# Nanobody design against an Arenimonas DUF2383 protein

The target is a DUF2383 domain-containing protein from Arenimonas, and the sequence used here may be just one domain of it.

Target sequence: MGGGTTALPNPYAKERRMTDTTNNLSDLIEISEDGTAFYEEAAQKVKDKKLSTLFTRLAKAKSDLAAELSGEVKPVAGKKKPAKRTETTLGELSKAYAGLRKQWPEAGAERYVRMAEVEGQLQTTFQKVVLDKDHSFVVRVLAKQYVSKAEVLNKELRACNRNA

The site spans an acidic helical face (Glu30, Glu33, Asp34, Glu40), a more basic helical stretch (Lys95, Arg101, Lys102) and a lysine-rich loop from Gly78 to Thr86. The binder is a nanobody (VHH), numbered sequentially along its chain rather than by an antibody scheme.

Starting design: QVQLQESGGGLVQTGGSLRLSCKASGRTSRIKLSAWSRQAPGKQREFVASIRWSDGSTYYSGSVKGRFTVSRDNAKETVYLQMNDLKPEDSAVYYCAAAFRFELTDDNDRYHYWGRGTQVTVSS

Predicted complex (target, then binder):
């Protein structure tokens, strides 16, 4: 009897292990601030009023999220020296926002495809926060509220690729 | 929206001193960090110093530590860079930066708002 039966993987354990569990509250606030700064700048640079309005709404959604999440941070003493940068999903999204800012004058319509990709990954990250028991109930509610706004805004952003 | 304006640059002899100022305006209530970076012709922008507004904690690049002091005046929404014992290699355009993040960083990509810069020229 050759043992041809493989054990079925535990889908909860593997999916939990495959998710990025480094999405701590301070990193969530930081990426929300990164996105706010990007869309505020983009709204000012784009000439199309419809796009400018959309980018303003994207910036506000992230700014509101950052402010509300910041209210959930306990006051602690700040570190006296820079922390080492850690390669995480949120770290890659932060780099993506920085790259978009640097490329803005030269980039063509492909920027909107990339923006939609970044926003999709960010939405997925907050969808994971909604289900993450390591976060407080309030933080998970705030994440859910953001996801609801993001679903609408990201759909509008994806539609811009067809009109650009 | 945050706007930053640097001032105080100029020409100074080796060994001299200058004090730079950076006035913040706009929606400044969210600023938690400020920084100074500099860029010499043909070189990448180099981090110089940063300060946390809440507690005044500072961090310096090795090339300026002991010679430069960053400080802030929260009421005036202004950050300063006192530069002492200036050397020709300190010549650069100095940029003020701000971020909404709390923890100190020396990574220029983490600062989203930048001023237009002020020229510092140190002669031999």
């Amino acid at each position: 009897m050759g043992g041809g039966t493989t054990a079925l993987p535990n889908p909860y354990a593997k999916e939990r292990r495959m998710t990025d569990t480094t999405n701590n509250l301070s990193d969530l606030i930081e990426i929300s601030e990164d996105g706010t700064a990007f869309y505020e700048e983009a709204a000012q640079k784009v000439k199309d009023k419809k796009l400018s309005t959309l980018f303003t709404r994207l910036a506000k959604a992230k700014s509101d999220l950052a402010a509300e999440l910041s209210g959930e941070v306990k006051p602690v003493a700040g570190k006296k020296k820079p922390a080492k940068r850690t390669e995480t999903t949120l770290g890659e999204l932060s780099k993506a926002y920085a790259g978009l800012r640097k490329q803005w004058p030269e980039a063509g319509a492909e920027r909107y495809v990339r923006m939609a990709e970044v926003e999709g990954q960010l939405q997925t990250t907050f969808q994971k926060v909604v289900l993450d028991k390591d976060h407080s109930f309030v933080v998970r509610v705030l994440a859910k509220q953001y996801v609801s706004k993001a679903e609408v805004l990201n759909k509008e952003l994806r539609a811009c690729n067809r009109n650009a | 929206q945050v706007q930053l304006q640097e001032s105080g640059g100029g020409l100074v002899q080796t060994g001299g001193s200058l004090r730079l100022s950076c006035k913040a305006s706009g929606r400044t209530s969210r600023i938690k960090l400020s920084a100074w970076s500099r860029q010499a012709p043909g070189k990448q922008r180099e981090f110089v110093a940063s300060i946390r507004w809440s507690d005044g904690s500072t961090y310096y690049s090795g090339s300026v530590k002991g010679r430069f002091t960053v400080s802030r005046d929260n009421a005036k929404e202004t950050v300063y860079l006192q530069m002492n014992d200036l050397k020709p290699e300190d010549s650069a355009v100095y940029y003020c930066a701000a971020a909404f993040r709390f923890e100190l960083t020396d990574d220029n990509d983490r600062y989203h708002y930048w001023g237009r810069g002020t020229q510092v020229t140190v002669s031999s």

Each round mutates the running best, which is initially this design. All structures and binding effects, however plausible, are computed and have not been measured.

## Round 1: R101I

With R101I applied, predicted binding is sharply reduced. In the starting design, CDR3 Arg101 lies against the target's Glu30 and forms a salt bridge with it. Isoleucine is shorter and uncharged, and the variant has no reliable pose, which suggests that this acidic spot needs a positive partner.

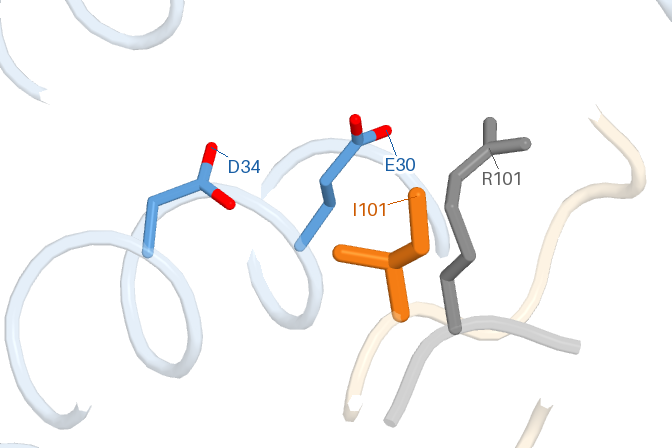
R101I near target Glu30 and Asp34, with the old side chain in gray, the new one in orange and target residues in blue. In every panel, a dashed line is a polar contact in that particular model; only those that persist from model to model count as bonds in the text.

## Round 2: R30K+R110N+Y111D

The prediction is that R30K+R110N+Y111D greatly weakens binding. CDR1 Arg30 pairs with target Glu33. In CDR3, Arg110 hydrogen-bonds to target Ser94 while sitting near the like-charged target Arg85, and Tyr111 only grazes target Arg101. Lysine keeps the charge at position 30 but has less reach. The variant cannot be placed with confidence, and no single mutation can be blamed.

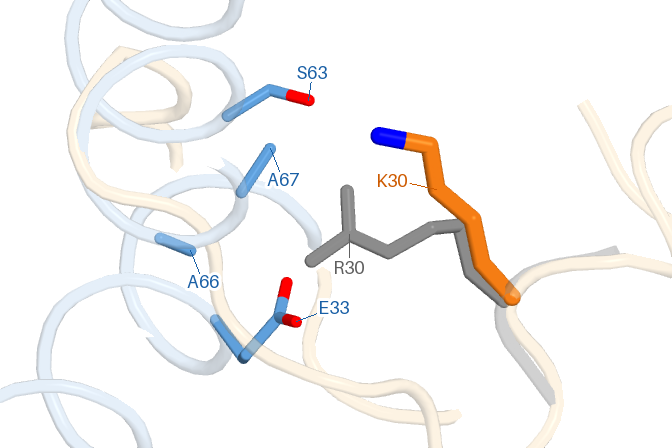
R30K, laid onto the earlier design's pose, near target Glu33 and Ala67.

## Round 3: D106S

Carrying D106S, the binder is expected to bind far worse than the running best. CDR3 Asp106 merely brushes target Pro82, yet with serine the model finds no dependable arrangement. So faint a contact does not explain the result.

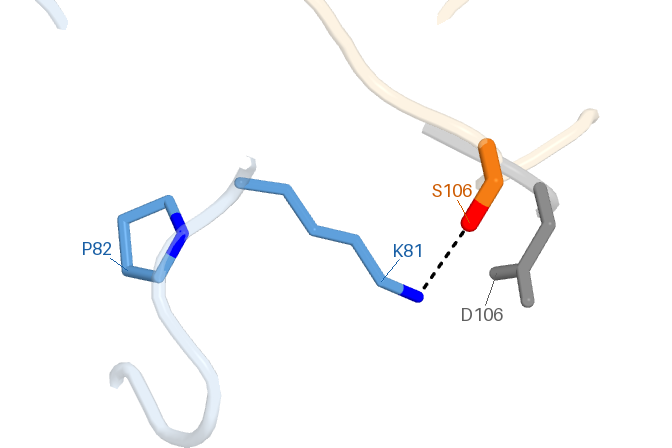
D106S beside target Lys81 and Pro82.

## Round 4: R101V+Y111H+Y113F

Set against the running best, the R101V+Y111H+Y113F variant binds much more weakly in the model, and its pose is uncertain. Valine cannot make Arg101's salt bridge to target Glu30. Phenylalanine lacks the hydroxyl with which Tyr113, resting on target Ala37, can hydrogen-bond to target Glu40, while Tyr111 has little contact to lose. Losing Arg101 could be enough, given round 1, but the effects are not separated.

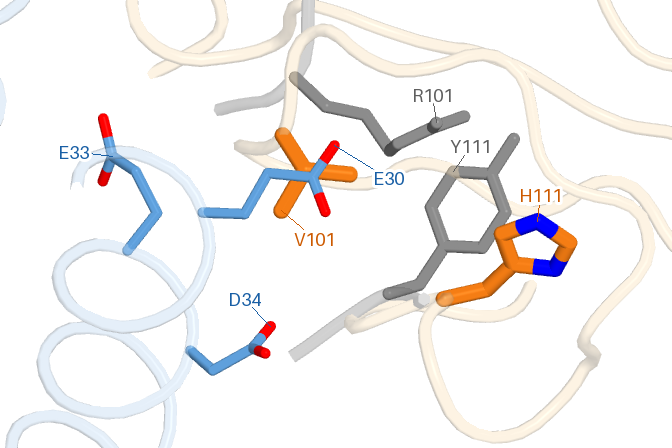
R101V and Y111H, with target Glu30, Glu33 and Asp34.

## Round 5: R30S+S57R+Y59V

Predicted binding with R30S+S57R+Y59V worsens greatly, and no convincing complex emerges. The mutations remove Arg30's charge opposite target Glu33 and the CDR2 Tyr59 ring that rests on target Pro82. They also put a positive arginine where Ser57 hydrogen-bonds to the positive target Lys80. Any of these could contribute.

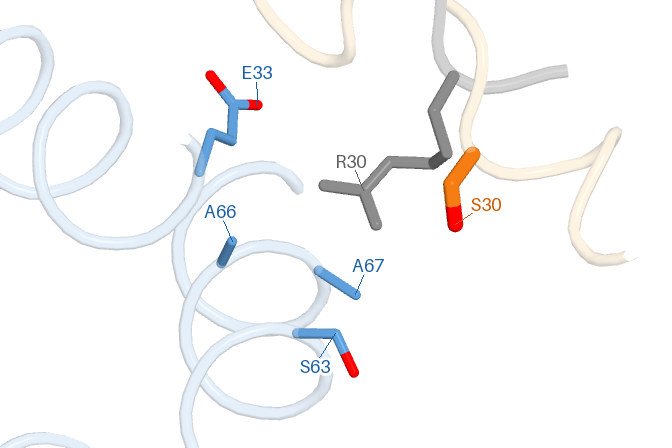
R30S with target Glu33, Ser63, Ala66 and Ala67.

## Round 6: Y59V

With Y59V applied alone, modelled binding is enhanced, and the variant becomes the running best. Valine gives up the packing on target Pro82 and makes no lasting contact itself. The pose shifts, and binder Arg52 and Ser57 let go of the target loop at Gly78 to Lys80. Meanwhile binder Arg27 gains a salt bridge to target Glu33, and binder Arg101 gains one to target Asp34. The benefit probably comes from this fuller pairing with the acidic helix.

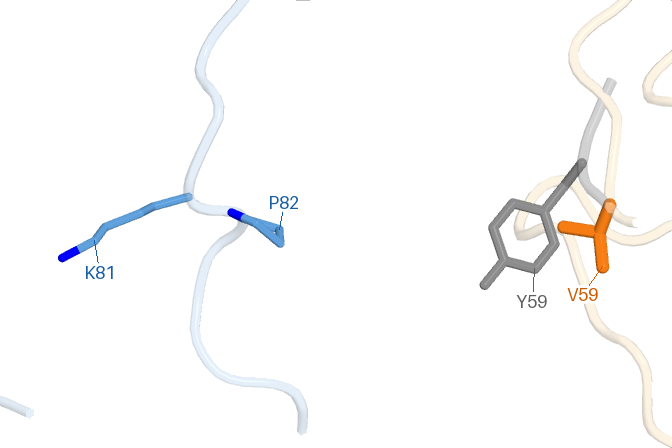
Y59V beside target Lys81 and Pro82.

## Round 7: Y113R

The model suggests that Y113R weakens binding severely. Tyr113 covers target Ala37 and hydrogen-bonds to target Glu40. Arginine could in principle pair with that glutamate, but the variant has no trustworthy pose. A flexible, charged chain may be a poor substitute for a ring over the small, nonpolar alanine.

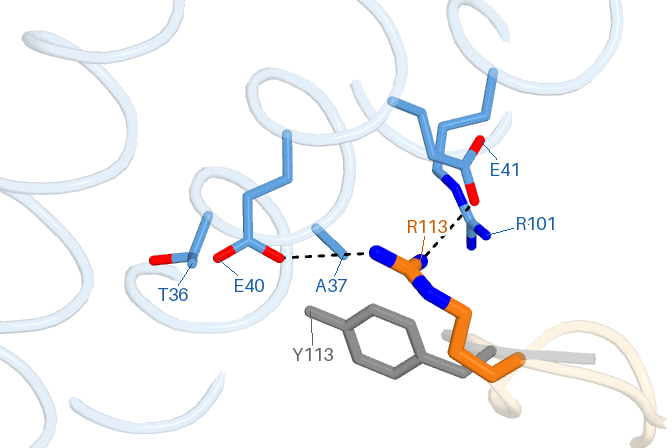
Y113R among target Ala37, Glu40, Glu41 and Arg101.

## Round 8: R30S

Carrying R30S alone, the binder is predicted to bind far worse than the running best. Arg30 now packs against target Ala67 as well as pairing with target Glu33. Serine has neither the length nor the charge for this, and the placement becomes unreliable. This mutation may also account for round 5.

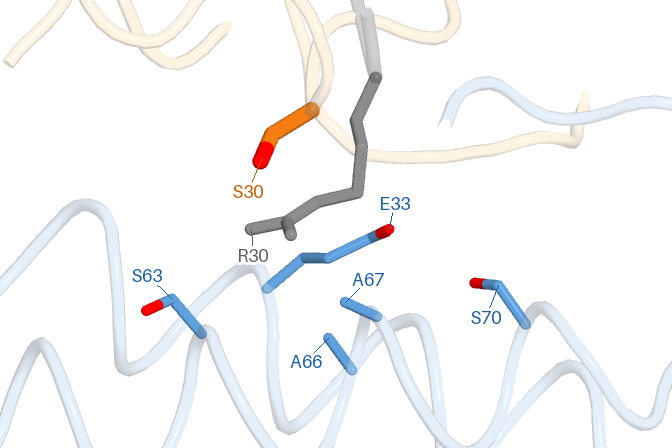
R30S with target Glu33, Ala67 and Ser70.

## Round 9: L104F+R110Y

Compared with the running best, the L104F+R110Y variant is computed to bind much more weakly. In the current pose, CDR3 Leu104 has no persistent contact and Arg110 hydrogen-bonds to target Ser94. With both made aromatic, the model settles on no clear pose. The contacts do not show which ring is responsible.

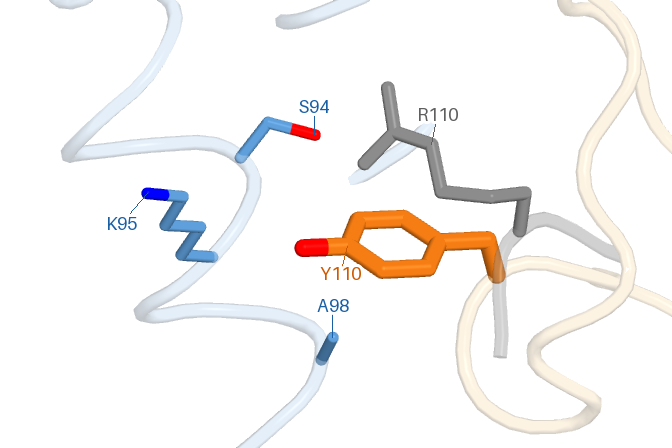
R110Y near target Ser94, Lys95 and Ala98.

## Round 10: R27H+F100Y+F102K

Expected binding with R27H+F100Y+F102K falls steeply, leaving the pose undetermined. CDR1 Arg27 bridges target Glu33 and Glu40, a job that the mostly neutral histidine is unlikely to do. Phe100 packs against target Glu33, and the backbone of Phe102 hydrogen-bonds to target Glu30. Both CDR3 positions become more polar, but their effect cannot be told apart from the lost charge.

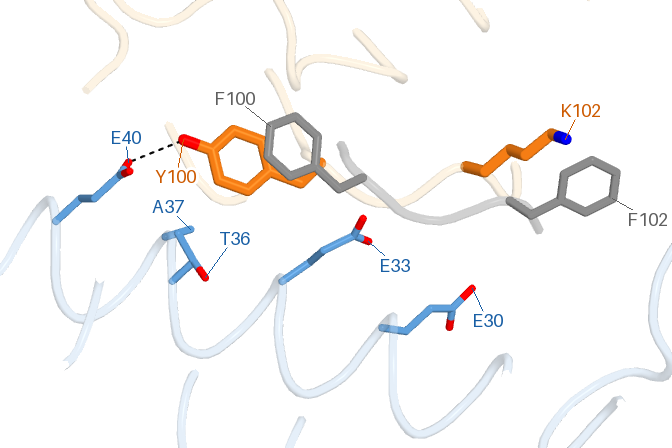
F100Y and F102K, with target Glu30, Glu33 and Glu40.

## Round 11: D109E

With D109E applied, predicted binding is heavily reduced. CDR3 Asp109 sits against target Lys102 and forms a salt bridge with it. Glutamate keeps the charge and adds just one methylene, yet gives no credible complex. The spacing of this pair, or the local CDR3 shape, may need the shorter acid.

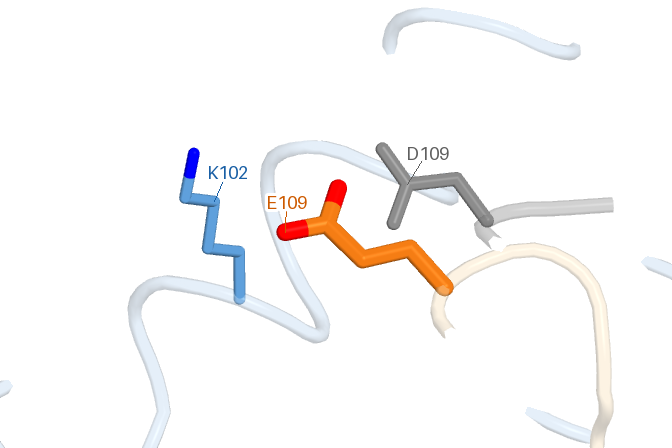
D109E beside target Lys102.

## Round 12: V59Y+H112N

The prediction is that V59Y+H112N strengthens binding, making it the running best. Restored Tyr59 packs on target Pro82 again. CDR3 Asn112 keeps histidine's hydrogen bond to target Asp34 and its packing on target Ala37, but loses the packing on Asp34 and a backbone hydrogen bond to target Arg101. As the pose shifts, binder Arg52 returns to target Gly78 and Lys79, and Phe102 trades its bond to target Glu30 for contact with target Ala77.

This design differs from the start only by H112N, so asparagine appears preferable when Tyr59 is present. Its own contacts do not show why.

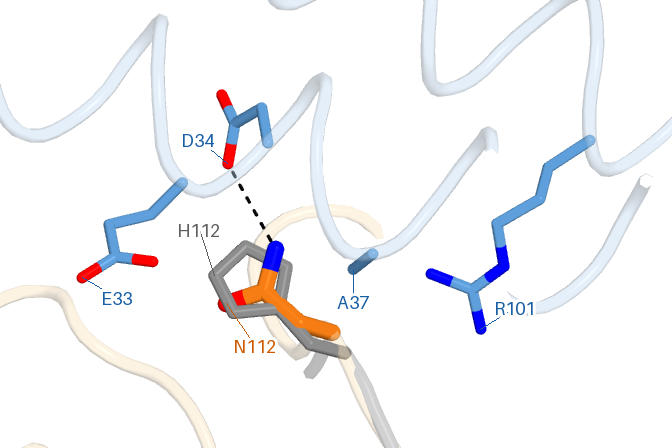
H112N among target Glu33, Asp34, Ala37 and Arg101.

## Round 13: L104V

Carrying L104V, the binder is expected to bind worse than the running best. Leu104 now lies against target Lys80 and makes a backbone-to-backbone hydrogen bond with target Ala83. Valine holds neither contact. Binder Gln1, Arg30 and Arg52 also lose contacts with target Glu40, Ala67 and Gly78, respectively. The shorter, β-branched side chain probably fits the target loop less well.

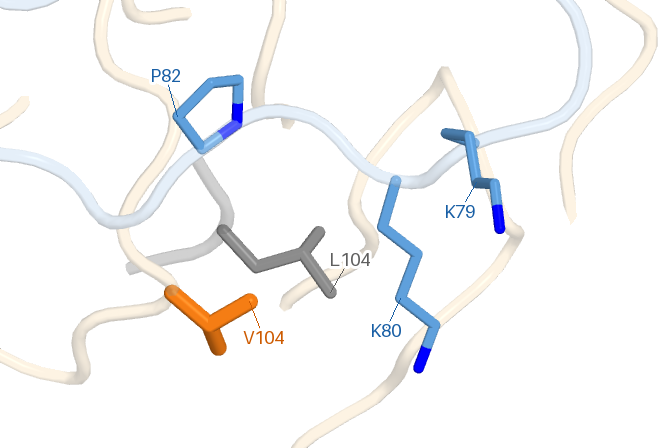
L104V beside target Lys79, Lys80 and Pro82.

## Round 14: S57N+Y113I

Against the running best, the S57N+Y113I variant binds far more weakly in the model and has no well-defined pose. Ser57 hydrogen-bonds to target Lys80, and asparagine would change that geometry. Isoleucine removes both the ring over target Ala37 and the hydrogen bond to target Glu40. A preference for a ring at 113 would fit round 7, though S57N may contribute.

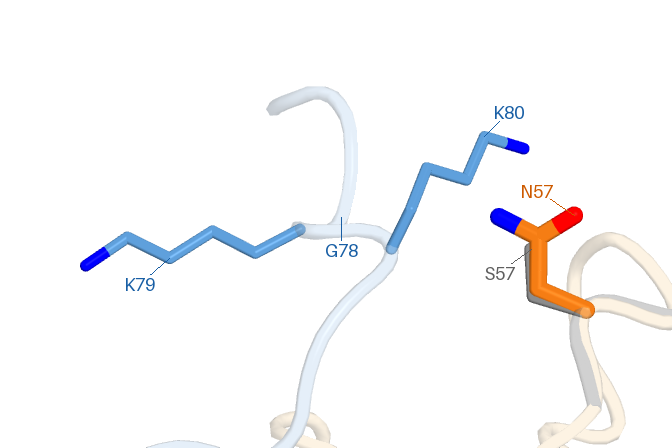
S57N, laid onto the earlier design's pose, near target Gly78, Lys79 and Lys80.

## Round 15: R110Y

Predicted binding with R110Y improves, and the mutation is carried forward. Arg110 presses against target Arg85, placing like charges together. Tyrosine removes that repulsion and packs against target Thr86, Ser94 and Lys95, which together plausibly explain the gain.

The pose shifts: Phe100 reaches target Ile29, and Phe102 meets target Ser26 and regains its backbone bond to target Glu30. Binder Arg27 loses target Glu33, and Arg52 leaves the target loop. The different outcome in round 9 may reflect L104F or the different residues then at 59 and 112.

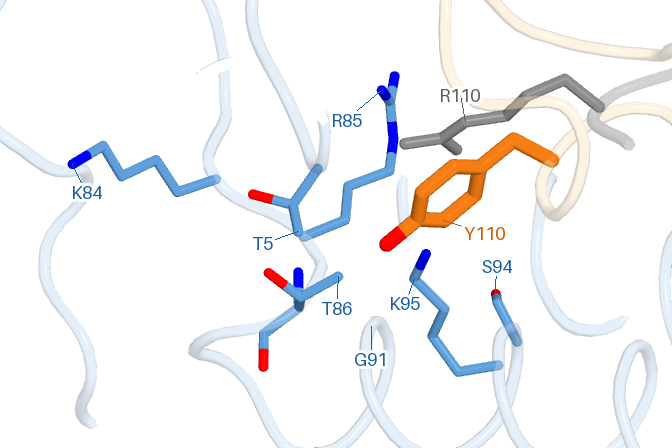
R110Y among target Arg85, Thr86, Ser94 and Lys95.

## Round 16: E103I

With E103I applied, computed binding is greatly reduced. CDR3 Glu103 only skims target Lys81 in this pose, so direct contact does not explain why the variant cannot be placed reliably. A negative charge may simply suit the surroundings of this basic loop better than a hydrophobic group.

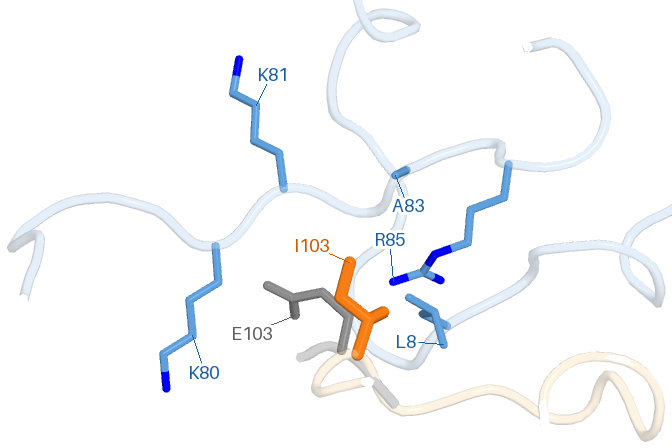
E103I, laid onto the earlier design's pose, near target Lys80, Lys81 and Arg85.

## Round 17: R52W+D55S+N112D

The model suggests that R52W+D55S+N112D weakens binding drastically, with no secure pose. CDR2 Arg52 and Asp55 have no stable target contact at this stage. Asn112 hydrogen-bonds to target Asp34 and packs against it and target Ala37, so aspartate would set acid against acid. That repulsion is a plausible cause, but it is not tested alone.

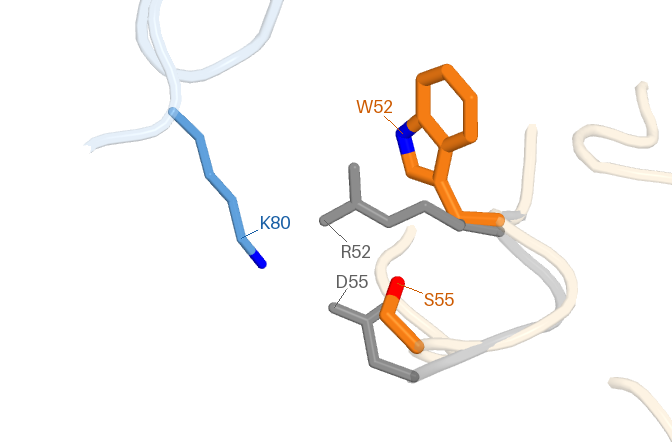
R52W and D55S, laid onto the earlier design's pose, near target Lys80.

## Round 18: Y110F+Y111F+Y113W

Carrying Y110F+Y111F+Y113W, the binder is predicted to bind better than the running best and replaces it. Phe110 keeps the packing on target Ser94 and Lys95, and exchanges target Thr86 for Arg85 and Gly91. Phe111 retains the backbone hydrogen bond to target Arg101. Trp113 covers target Ala37, as Tyr113 does in the preceding pose, where its bond to target Glu40 is already absent. The pose shifts, and Asn112 stops packing on target Asp34.

None of the lost hydroxyls seems necessary, and more hydrophobic rings may fit better, but the credit belongs to the set.

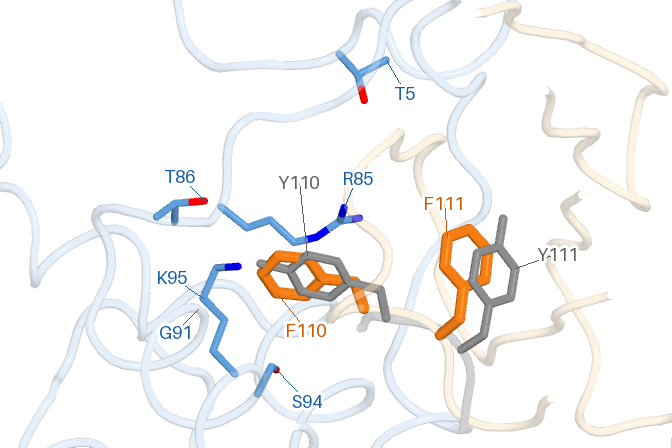
Y110F and Y111F, with target Arg85, Gly91, Ser94 and Lys95.

## The final design

The best design overall comes from round 18. It differs from the start by R110F+Y111F+H112N+Y113W, with position 59 back at tyrosine. It is predicted to bind far better than the start, and its modelled interface is confident.

Final sequence: QVQLQESGGGLVQTGGSLRLSCKASGRTSRIKLSAWSRQAPGKQREFVASIRWSDGSTYYSGSVKGRFTVSRDNAKETVYLQMNDLKPEDSAVYYCAAAFRFELTDDNDFFNWWGRGTQVTVSS

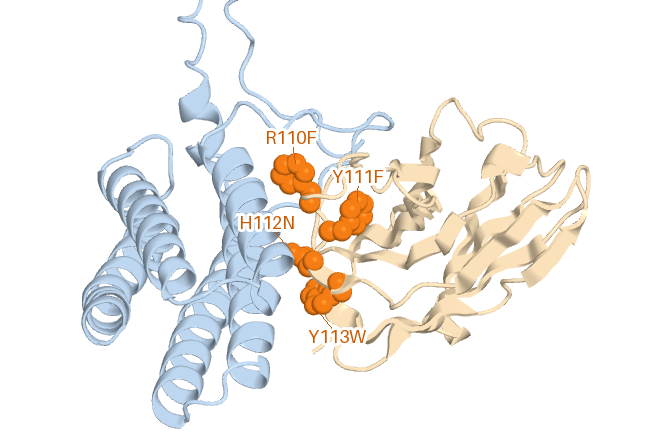
The whole final complex, with the target in pale blue, the binder in pale orange and side chains that differ from the start as orange spheres.

## What this target wants from a binder

The predictions favor arginines facing the acidic helix. Binder Arg30 pairs with target Glu33, and binder Arg101 with target Glu30 and Asp34; an uncharged replacement at either is very costly even alone. Binder Arg27 adds a salt bridge to target Glu40. On the basic side, they favor binder Asp109 against target Lys95 and Lys102, supported by Asp107 at Lys95.

Aromatic CDR3 residues supply much of the packing: Phe100 and Phe102 around target Ile29, Phe110 against target Ser94 and Lys95, and Trp113 over target Ala37. Binder Asn112 offers a neutral hydrogen-bond partner to target Asp34. Along the target loop, the models favor keeping binder Glu103, Leu104 and Asp106, while the contacts of CDR2 Arg52 and Tyr59 come and go.

The predictions argue against arginine at binder position 110, next to target Arg85, and against a non-aromatic residue at 113. Less firmly, they disfavor an acid at 112. They also counsel care with mild-looking mutations, since D109E, L104V and D106S each lower predicted binding.